A binder for this site on the GIY-YIG domain-containing protein from Candidatus Kuenenbacteria faces a mixed chemical problem. The largely helical surface sets aromatic rings, which favor burial, among charged and polar groups that need water or hydrogen-bond partners.

Target sequence: MSYKVYLLKSELDNTYYIGYTGDIENRLEYHNNGKVKYTSKKKPWRLIGYEEYNKENEARWREYTLKHNANEHYKFIKKVAKI

Starting nanobody (VHH) sequence: QVQLQESGGGLVQPGGSLRLSCIASGRTSSIAAMGWFRQVPGKERTFVSGIIWSTGITYYVNSVKGRFTISRDRAKNTVYLQMNSLKPEDTAVYYCAAQLTGSTRTYWGQGTQVTVSS

Backbone model:
Amino acid sequence: MSYKVYLLKSELDNTYYIGYTGDIENRLEYHNNGKVKYTSKKKPWRLIGYEEYNKENEARWREYTLKHNANEHYKFIKKVAKI
Amino acid sequence: QVQLQESGGGLVQPGGSLRLSCIASGRTSSIAAMGWFRQVPGKERTFVSGIIWSTGITYYVNSVKGRFTISRDRAKNTVYLQMNSLKPEDTAVYYCAAQLTGSTRTYWGQGTQVTVSS
């Protein structure tokens, strides 16, 4: 089982969202069914890409770093969105 | 690549203190974050504390808040974990960890044993 630190892009306003999950297909549907309060107002969301991790704790730590290190946040988006 | 070397582990009585150090070498200009994990035999490594390298923003698991303090010295490429008010439950191998800019890998040290017992 792997964990993914993923990047979503809103089709409504082109903003990005970063999260982590052990089940990317299920998690994307969860966002697009409006079940995540933070992202529900900007659905639908498109999966742009992700980084993979073997362990949940590593994925969670990476997600935290991306949300709190602006340089890493920017680089993650550029890498995953190929821009 | 980055290489991580922990030090400062040992045997201490409950209520005691230890200070762990971890020196990074190699591609240290690319460090985005450093942190500490710990592992009890038969269980997976668990997060203890982390620090964002550029800003110094810290975060802790609830069980160590108020007792452990993470800090860094960027000039020495070193992260520290000050562990106060140690409990037997803190007994574990403590691992230094690093995230590098642009990399999906977690880099690990070899670990240092911390034992808290009477």

All structures and outcomes here are predicted, and none is measured. Numbering runs sequentially along each chain and follows no antibody scheme. Every replacement is made in the binder, on the current lead, which is initially the starting design.

The first variant, Gln99Phe, replaces a CDR3 glutamine that lies against target Trp61, Arg62 and Thr65 and hydrogen-bonds to Thr65. It is predicted to hurt binding severely. No reliable complex emerges, but a rigid ring cannot reproduce the amide's hydrogen bond, which probably contributes.

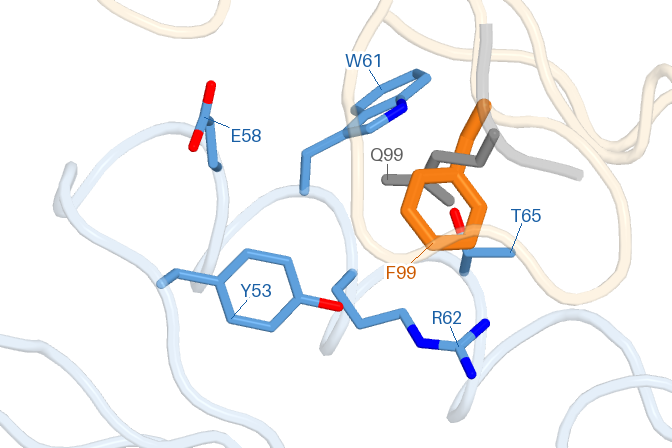
Gln99Phe is shown with the old side chain in gray, the new one in orange, and target Tyr53, Glu58, Trp61, Arg62 and Thr65 in blue. Dashes in these pictures mark polar contacts in a single prediction; the text counts only contacts that most of the models share.

Binder Thr101, also in CDR3, hydrogen-bonds to target Glu72 and Lys75. Introduced into the binder, Thr101Val lowers the predicted affinity, and the pose is uncertain. Valine is nearly the same shape as threonine, so the missing hydroxyl beside these charged partners is the likely cause.

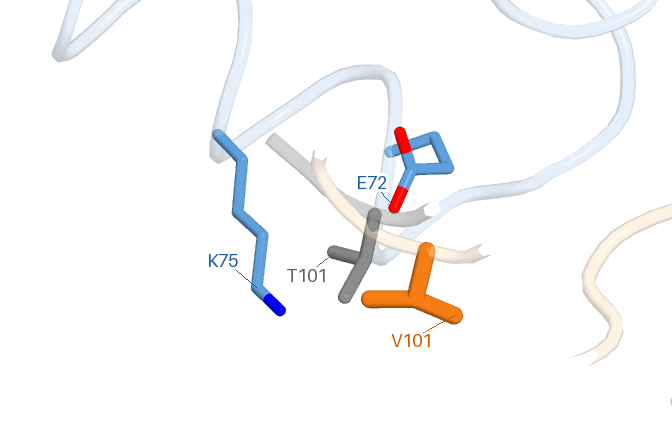
Thr101Val is shown with target Glu72 and Lys75.

Ala98Gly removes the methyl group from a CDR3 residue that only grazes target Trp61. The modeled complex is about as tight as that of the current lead, which is retained. Glycine keeps the same marginal contact, suggesting that the methyl contributes little.

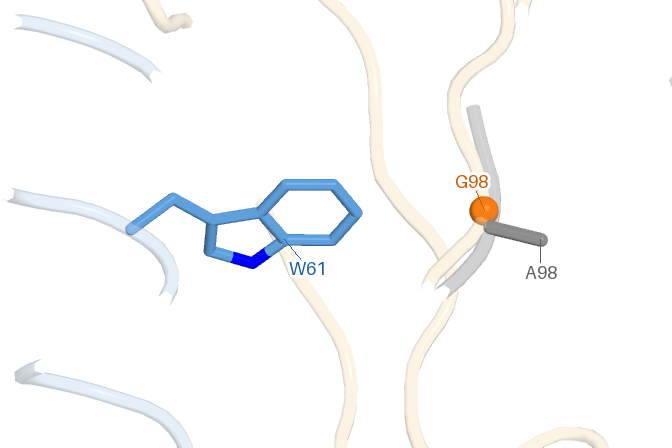
Ala98Gly is shown beside target Trp61.

Met34Pro + Ile57Thr changes a CDR1 residue in slight contact with target Trp61 and a CDR2 residue in slight contact with target His68. Benchmarked against the current lead, the variant ranks far lower for predicted binding and has no dependable pose. The original contacts do not explain this. Proline may disturb the binder's backbone, but neither replacement is tested alone.

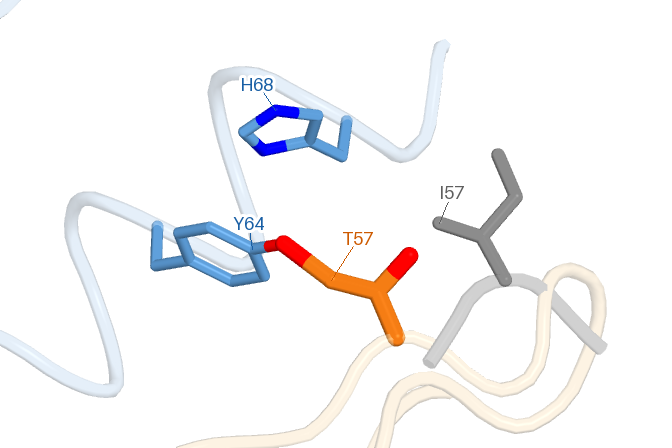
Ile57Thr is shown with target Tyr64 and His68.

In CDR2, Ile52 rests against target Thr65, His68 and Asn69. Modeling suggests that, upon Ile52Leu, the binder loses much of its affinity, and its placement becomes unclear. The two side chains are isomers, so the position of the branch may matter more here than hydrophobicity.

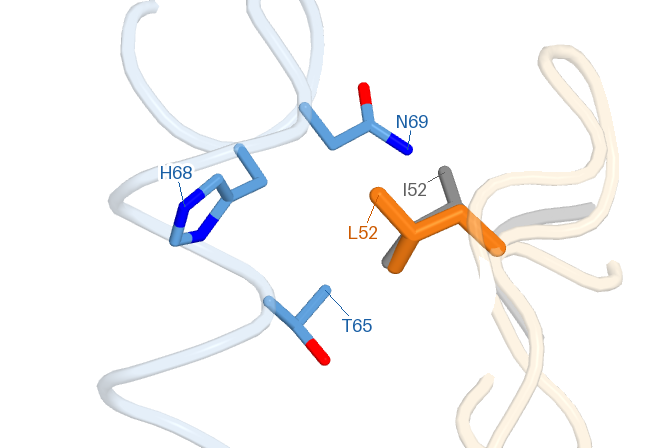
Ile52Leu is shown with target Thr65, His68 and Asn69.

Consider Ala98Ser, which adds a hydroxyl to the CDR3 residue at the edge of target Trp61. It leaves predicted binding about the same and is not carried forward. Serine remains peripheral, and a new contact between binder Thr106 and target Trp61 brings no evident benefit. Position 98 appears tolerant of small residues.

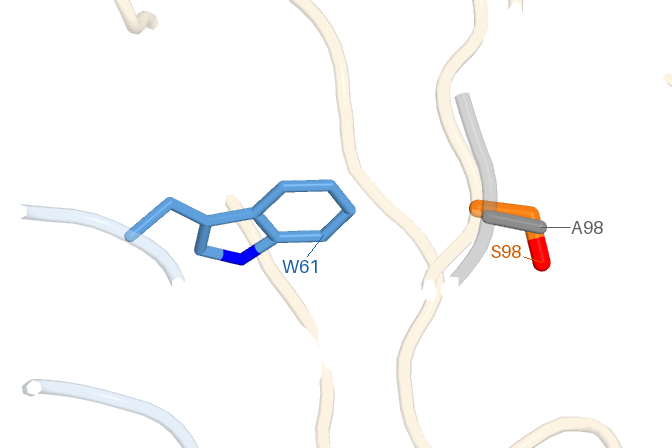
Ala98Ser is shown beside target Trp61.

Met34Asp + Gln99Arg places charges where Met34 grazes target Trp61 and where Gln99 engages target Trp61, Arg62 and Thr65. Together, the replacements severely compromise the computed affinity, and no trustworthy pose results. Burying charge near the tryptophan could be costly, as could losing the glutamine's hydrogen bond, but the effects cannot be separated.

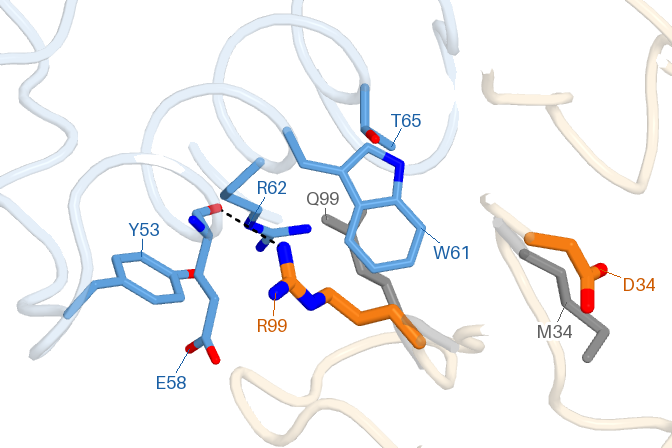
Met34Asp + Gln99Arg is shown with target Tyr53, Glu58, Trp61, Arg62 and Thr65.

Thr58Phe enlarges a CDR2 residue that scarcely reaches target Tyr64. The variant is expected to bind about as tightly as the current lead and is not adopted. The ring makes no more than the same slight contact, probably because this side chain points away from the interface.

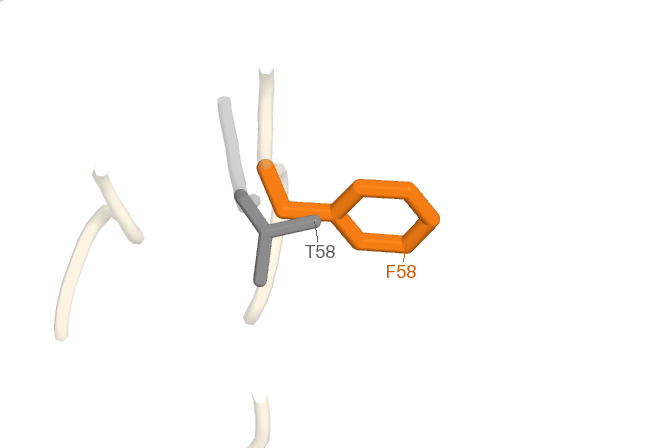
Thr58Phe is shown with no target residue close enough to be drawn.

Thr101Tyr puts a phenol in place of the threonine that hydrogen-bonds to target Glu72 and Lys75. Against the current lead, the variant ranks lower for predicted binding, and its contacts cannot be assigned reliably. Tyrosine carries its hydroxyl much farther from the backbone. Taken with the valine result, this suggests a need for both polarity and small size.

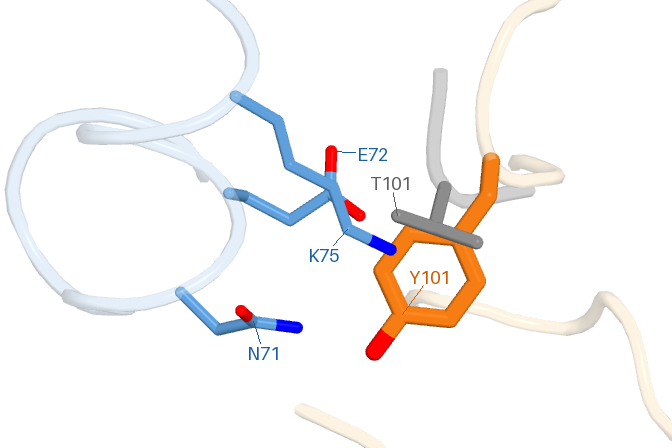
Thr101Tyr is shown with target Asn71, Glu72 and Lys75.

Binder Thr104, in CDR3, lies against Glu51 on a target strand. Modeling suggests that, upon Thr104Pro, the binder gains affinity, and this variant becomes the current lead. Proline keeps the Glu51 contact, and backbone hydrogen bonds now link it to target Tyr53 and binder Gly102 to target Glu72. The replacement may favor a loop shape that presents the backbone better.

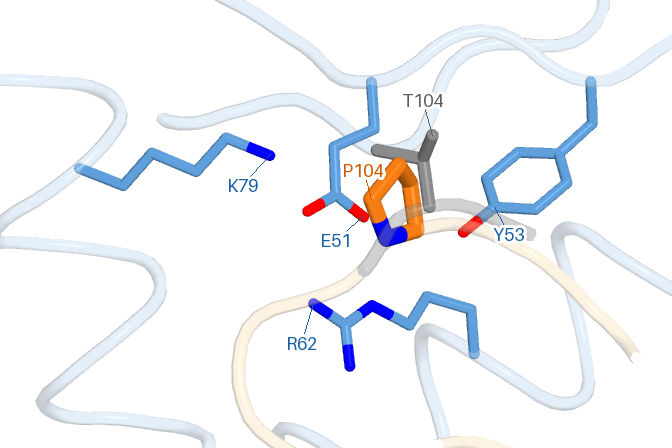
Thr104Pro is shown with target Glu51, Tyr53, Arg62 and Lys79.

Next is Thr101Ser + Thr106Asp. In the current lead, Thr101 hydrogen-bonds to target Glu72 and Lys75, while Thr106 of CDR3 sits against target Glu58 and Trp61. The pair is predicted to hurt binding greatly and leaves the complex poorly defined. Repulsion between the aspartate and target Glu58 is plausible, although this variant does not isolate it.

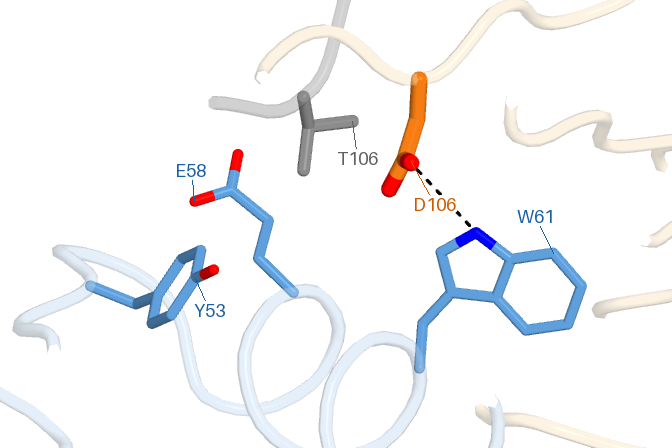
Thr106Asp is shown with target Tyr53, Glu58 and Trp61.

With Pro104 in place, binder Gln99 contacts target Trp61 and Thr65 and still hydrogen-bonds to the latter. Introduced into this background, Gln99Phe gives a far lower predicted affinity, again without a reliable pose. The altered loop apparently does not relieve the need for the amide.

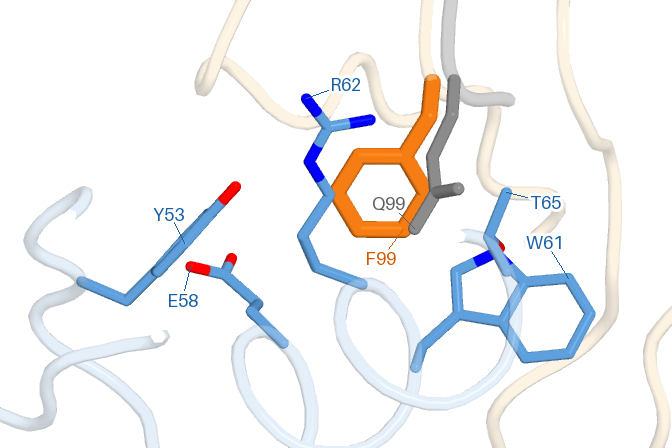
Gln99Phe is shown with target Tyr53, Glu58, Trp61, Arg62 and Thr65.

Pro104Asp replaces the proline that touches target Glu51 and bonds through its backbone to target Tyr53. The modeled complex is about as tight as that of the current lead, so proline stays. Aspartate keeps the Glu51 contact and loses the Tyr53 bond, while the backbone of binder Gly102 gains a bond to target Lys79. These changes may offset each other, and proline's rigidity seems dispensable.

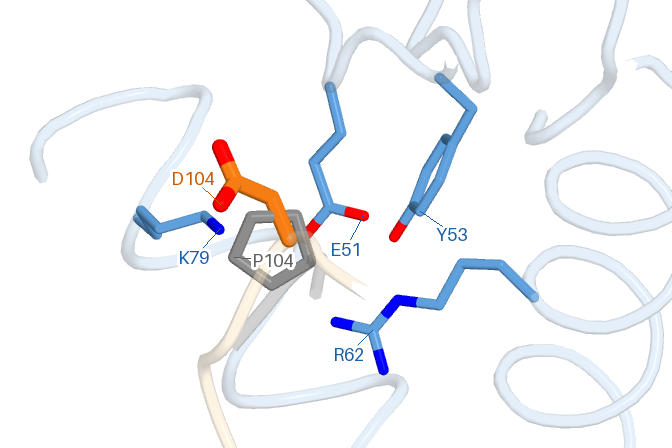
Pro104Asp is shown with target Glu51, Tyr53, Arg62 and Lys79.

Ala33Ile adds branched bulk to a CDR1 residue that lightly touches target Trp61 and Thr65. Benchmarked against the current lead, the variant ranks far lower for computed binding and cannot be placed with confidence. The alanine may occupy a space too narrow for isoleucine.

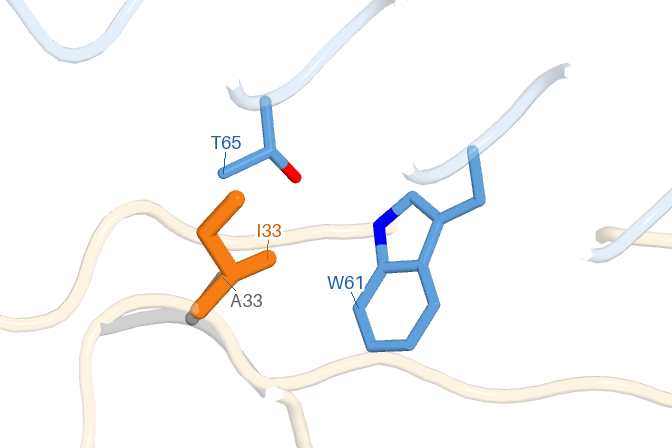
The Ala33Ile variant is laid onto the earlier design's pose, with target Trp61 and Thr65.

Thr101Ser + Gly102Tyr alters adjacent CDR3 residues: Thr101 hydrogen-bonds to target Glu72 and Lys75, and the Gly102 backbone to Glu72. Modeling suggests that the binder gains affinity, and the variant becomes the current lead, with Pro104 retained. Ser101 bonds to target Glu72 and, through its backbone, to Arg62, while Tyr102 lies against target Lys75.

Elsewhere, binder Ser54 gains a hydrogen bond to target Asn69, and Gln99 to the backbone of target Trp61. The backbone bonds from binder Ala32 to target Asn69 and from Pro104 to target Tyr53 disappear, as does the contact of Ile52 with target His68. Serine may preserve the polar role while the ring covers the lysine's aliphatic chain, but the gain belongs to the pair.

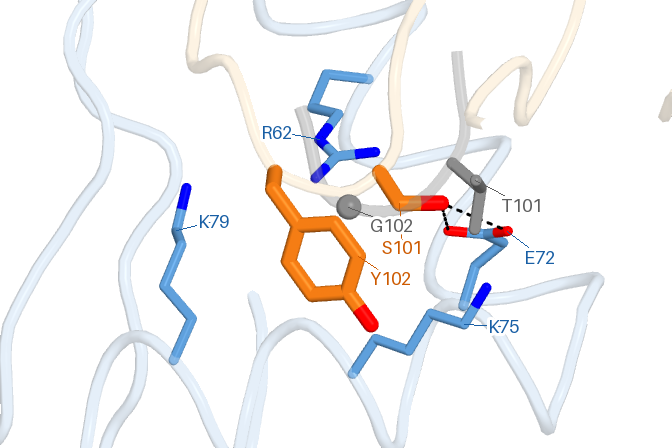
Thr101Ser + Gly102Tyr is shown with target Arg62, Glu72, Lys75 and Lys79.

Consider now Gln99Phe + Thr106Ile. Gln99 lies against target Trp61 and Arg62 and hydrogen-bonds to Thr65 and the Trp61 backbone, while Thr106 touches and hydrogen-bonds to target Glu58. The pair is predicted to hurt binding severely. Phe99 contacts target Tyr53, Trp61 and Arg62, and Ile106 contacts target Glu58 and Trp61, but neither keeps the hydrogen bonds. Amid other rearrangements, the bonds from binder Ser54 to target Asn69 and from Ser101 to target Arg62 also vanish. Nonpolar contact seems a poor substitute for this polar network.

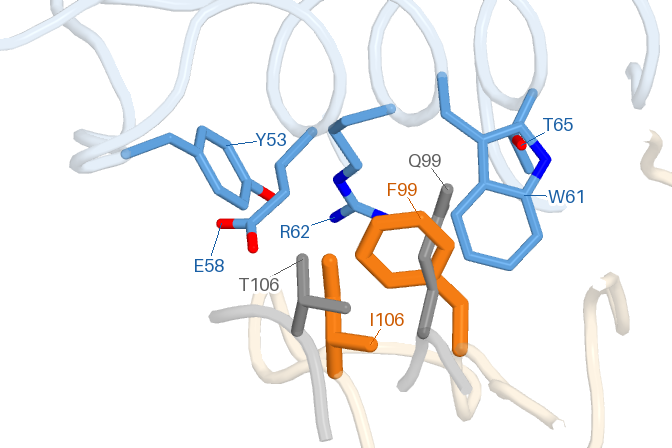
Gln99Phe + Thr106Ile is shown with target Tyr53, Glu58, Trp61, Arg62 and Thr65.

Gln99Phe + Tyr102Gly replaces the same glutamine beside target Trp61, Arg62 and Thr65, along with the ring resting on target Lys75. Introduced together, they sharply reduce the expected affinity and give no reliable pose. This agrees with the other Phe99 variants, so it says little about the separate value of Tyr102.

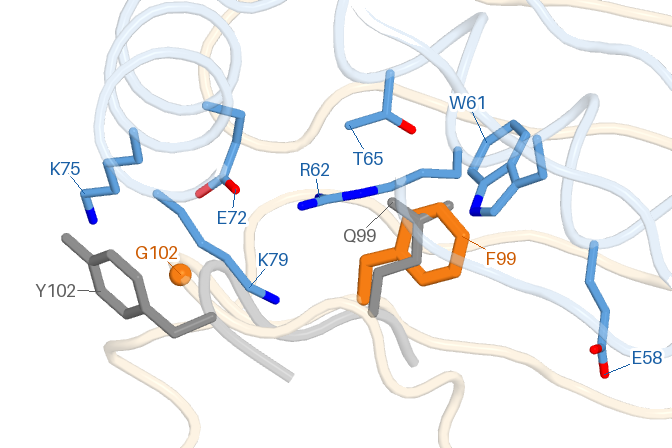
Gln99Phe + Tyr102Gly is shown with target residues including Trp61, Arg62, Thr65, Glu72 and Lys75.

Gly50Leu + Pro104Gly changes a CDR2 glycine that just reaches target Trp61 and the CDR3 proline lying against target Glu51. The modeled complex is tighter than that of the current lead, and both replacements are kept. Leu50 contacts target Trp61 and Tyr64. Backbone hydrogen bonds join Gly104 to target Tyr53, and Tyr102 to target Arg62, Glu72 and Lys79. Binder Ala33 and Phe47 lose their packing against target Trp61, and Ser54 its bond to target Asn69. Leucine may fill space beside the aromatic rings while glycine lets CDR3 settle, although their shares are unresolved.

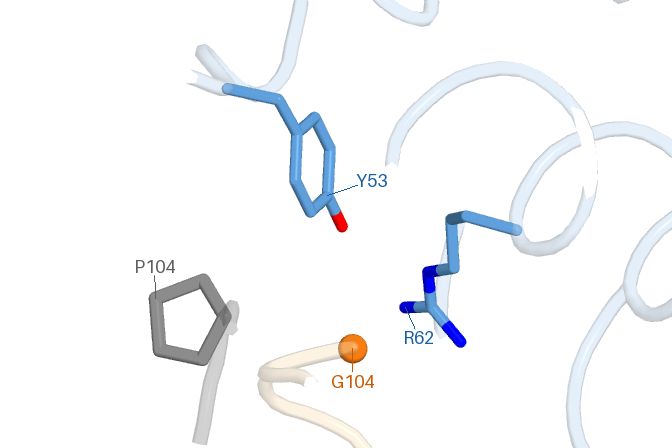
Pro104Gly is shown with the old binder laid onto the new pose, beside target Tyr53 and Arg62.

This variant is the best overall. It differs from the start by Gly50Leu + Thr101Ser + Gly102Tyr + Thr104Gly, ranks far higher for predicted binding, and has a confidently modeled interface.

Final sequence: QVQLQESGGGLVQPGGSLRLSCIASGRTSSIAAMGWFRQVPGKERTFVSLIIWSTGITYYVNSVKGRFTISRDRAKNTVYLQMNSLKPEDTAVYYCAAQLSYSGRTYWGQGTQVTVSS

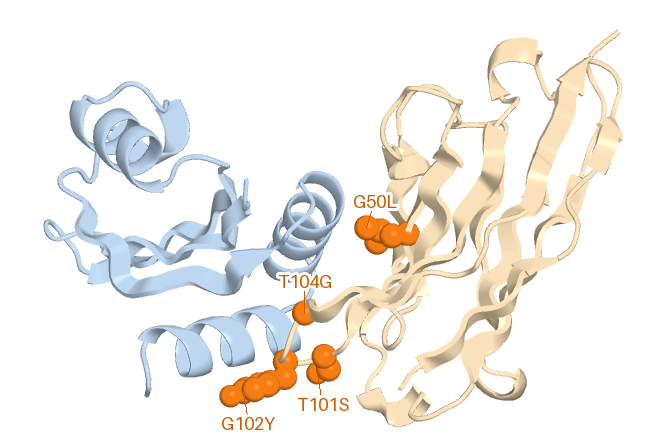
The final complex is shown with the target in pale blue, the binder in pale orange, and side chains that differ from the start as orange spheres.

The predictions favor a binder that covers target Trp61 and Tyr64 with nonpolar surface, here from Phe37, Leu50, Tyr59 and Ala97, and supplies hydrogen bonds around them. In the binder, they favor glutamine at 99 to reach target Thr65, isoleucine over leucine at 52, and a small hydroxyl residue at 101 facing target Glu72 and Lys75. They also favor a CDR3 whose backbone can engage target Tyr53, Arg62, Glu72 and Lys79, with some freedom of side chain at 104. Support for binder Leu50, Tyr102 and Gly104, and for keeping Met34 and Thr106, comes only from paired replacements.

The changes tried at binder positions 58 and 98 make little predicted difference. The predictions disfavor phenylalanine at 99, valine or tyrosine at 101, and branched bulk at 33. On the weaker evidence of pairs, they also argue against proline at 34, new charges at 34 and 99, and an acidic residue at 106 beside target Glu58.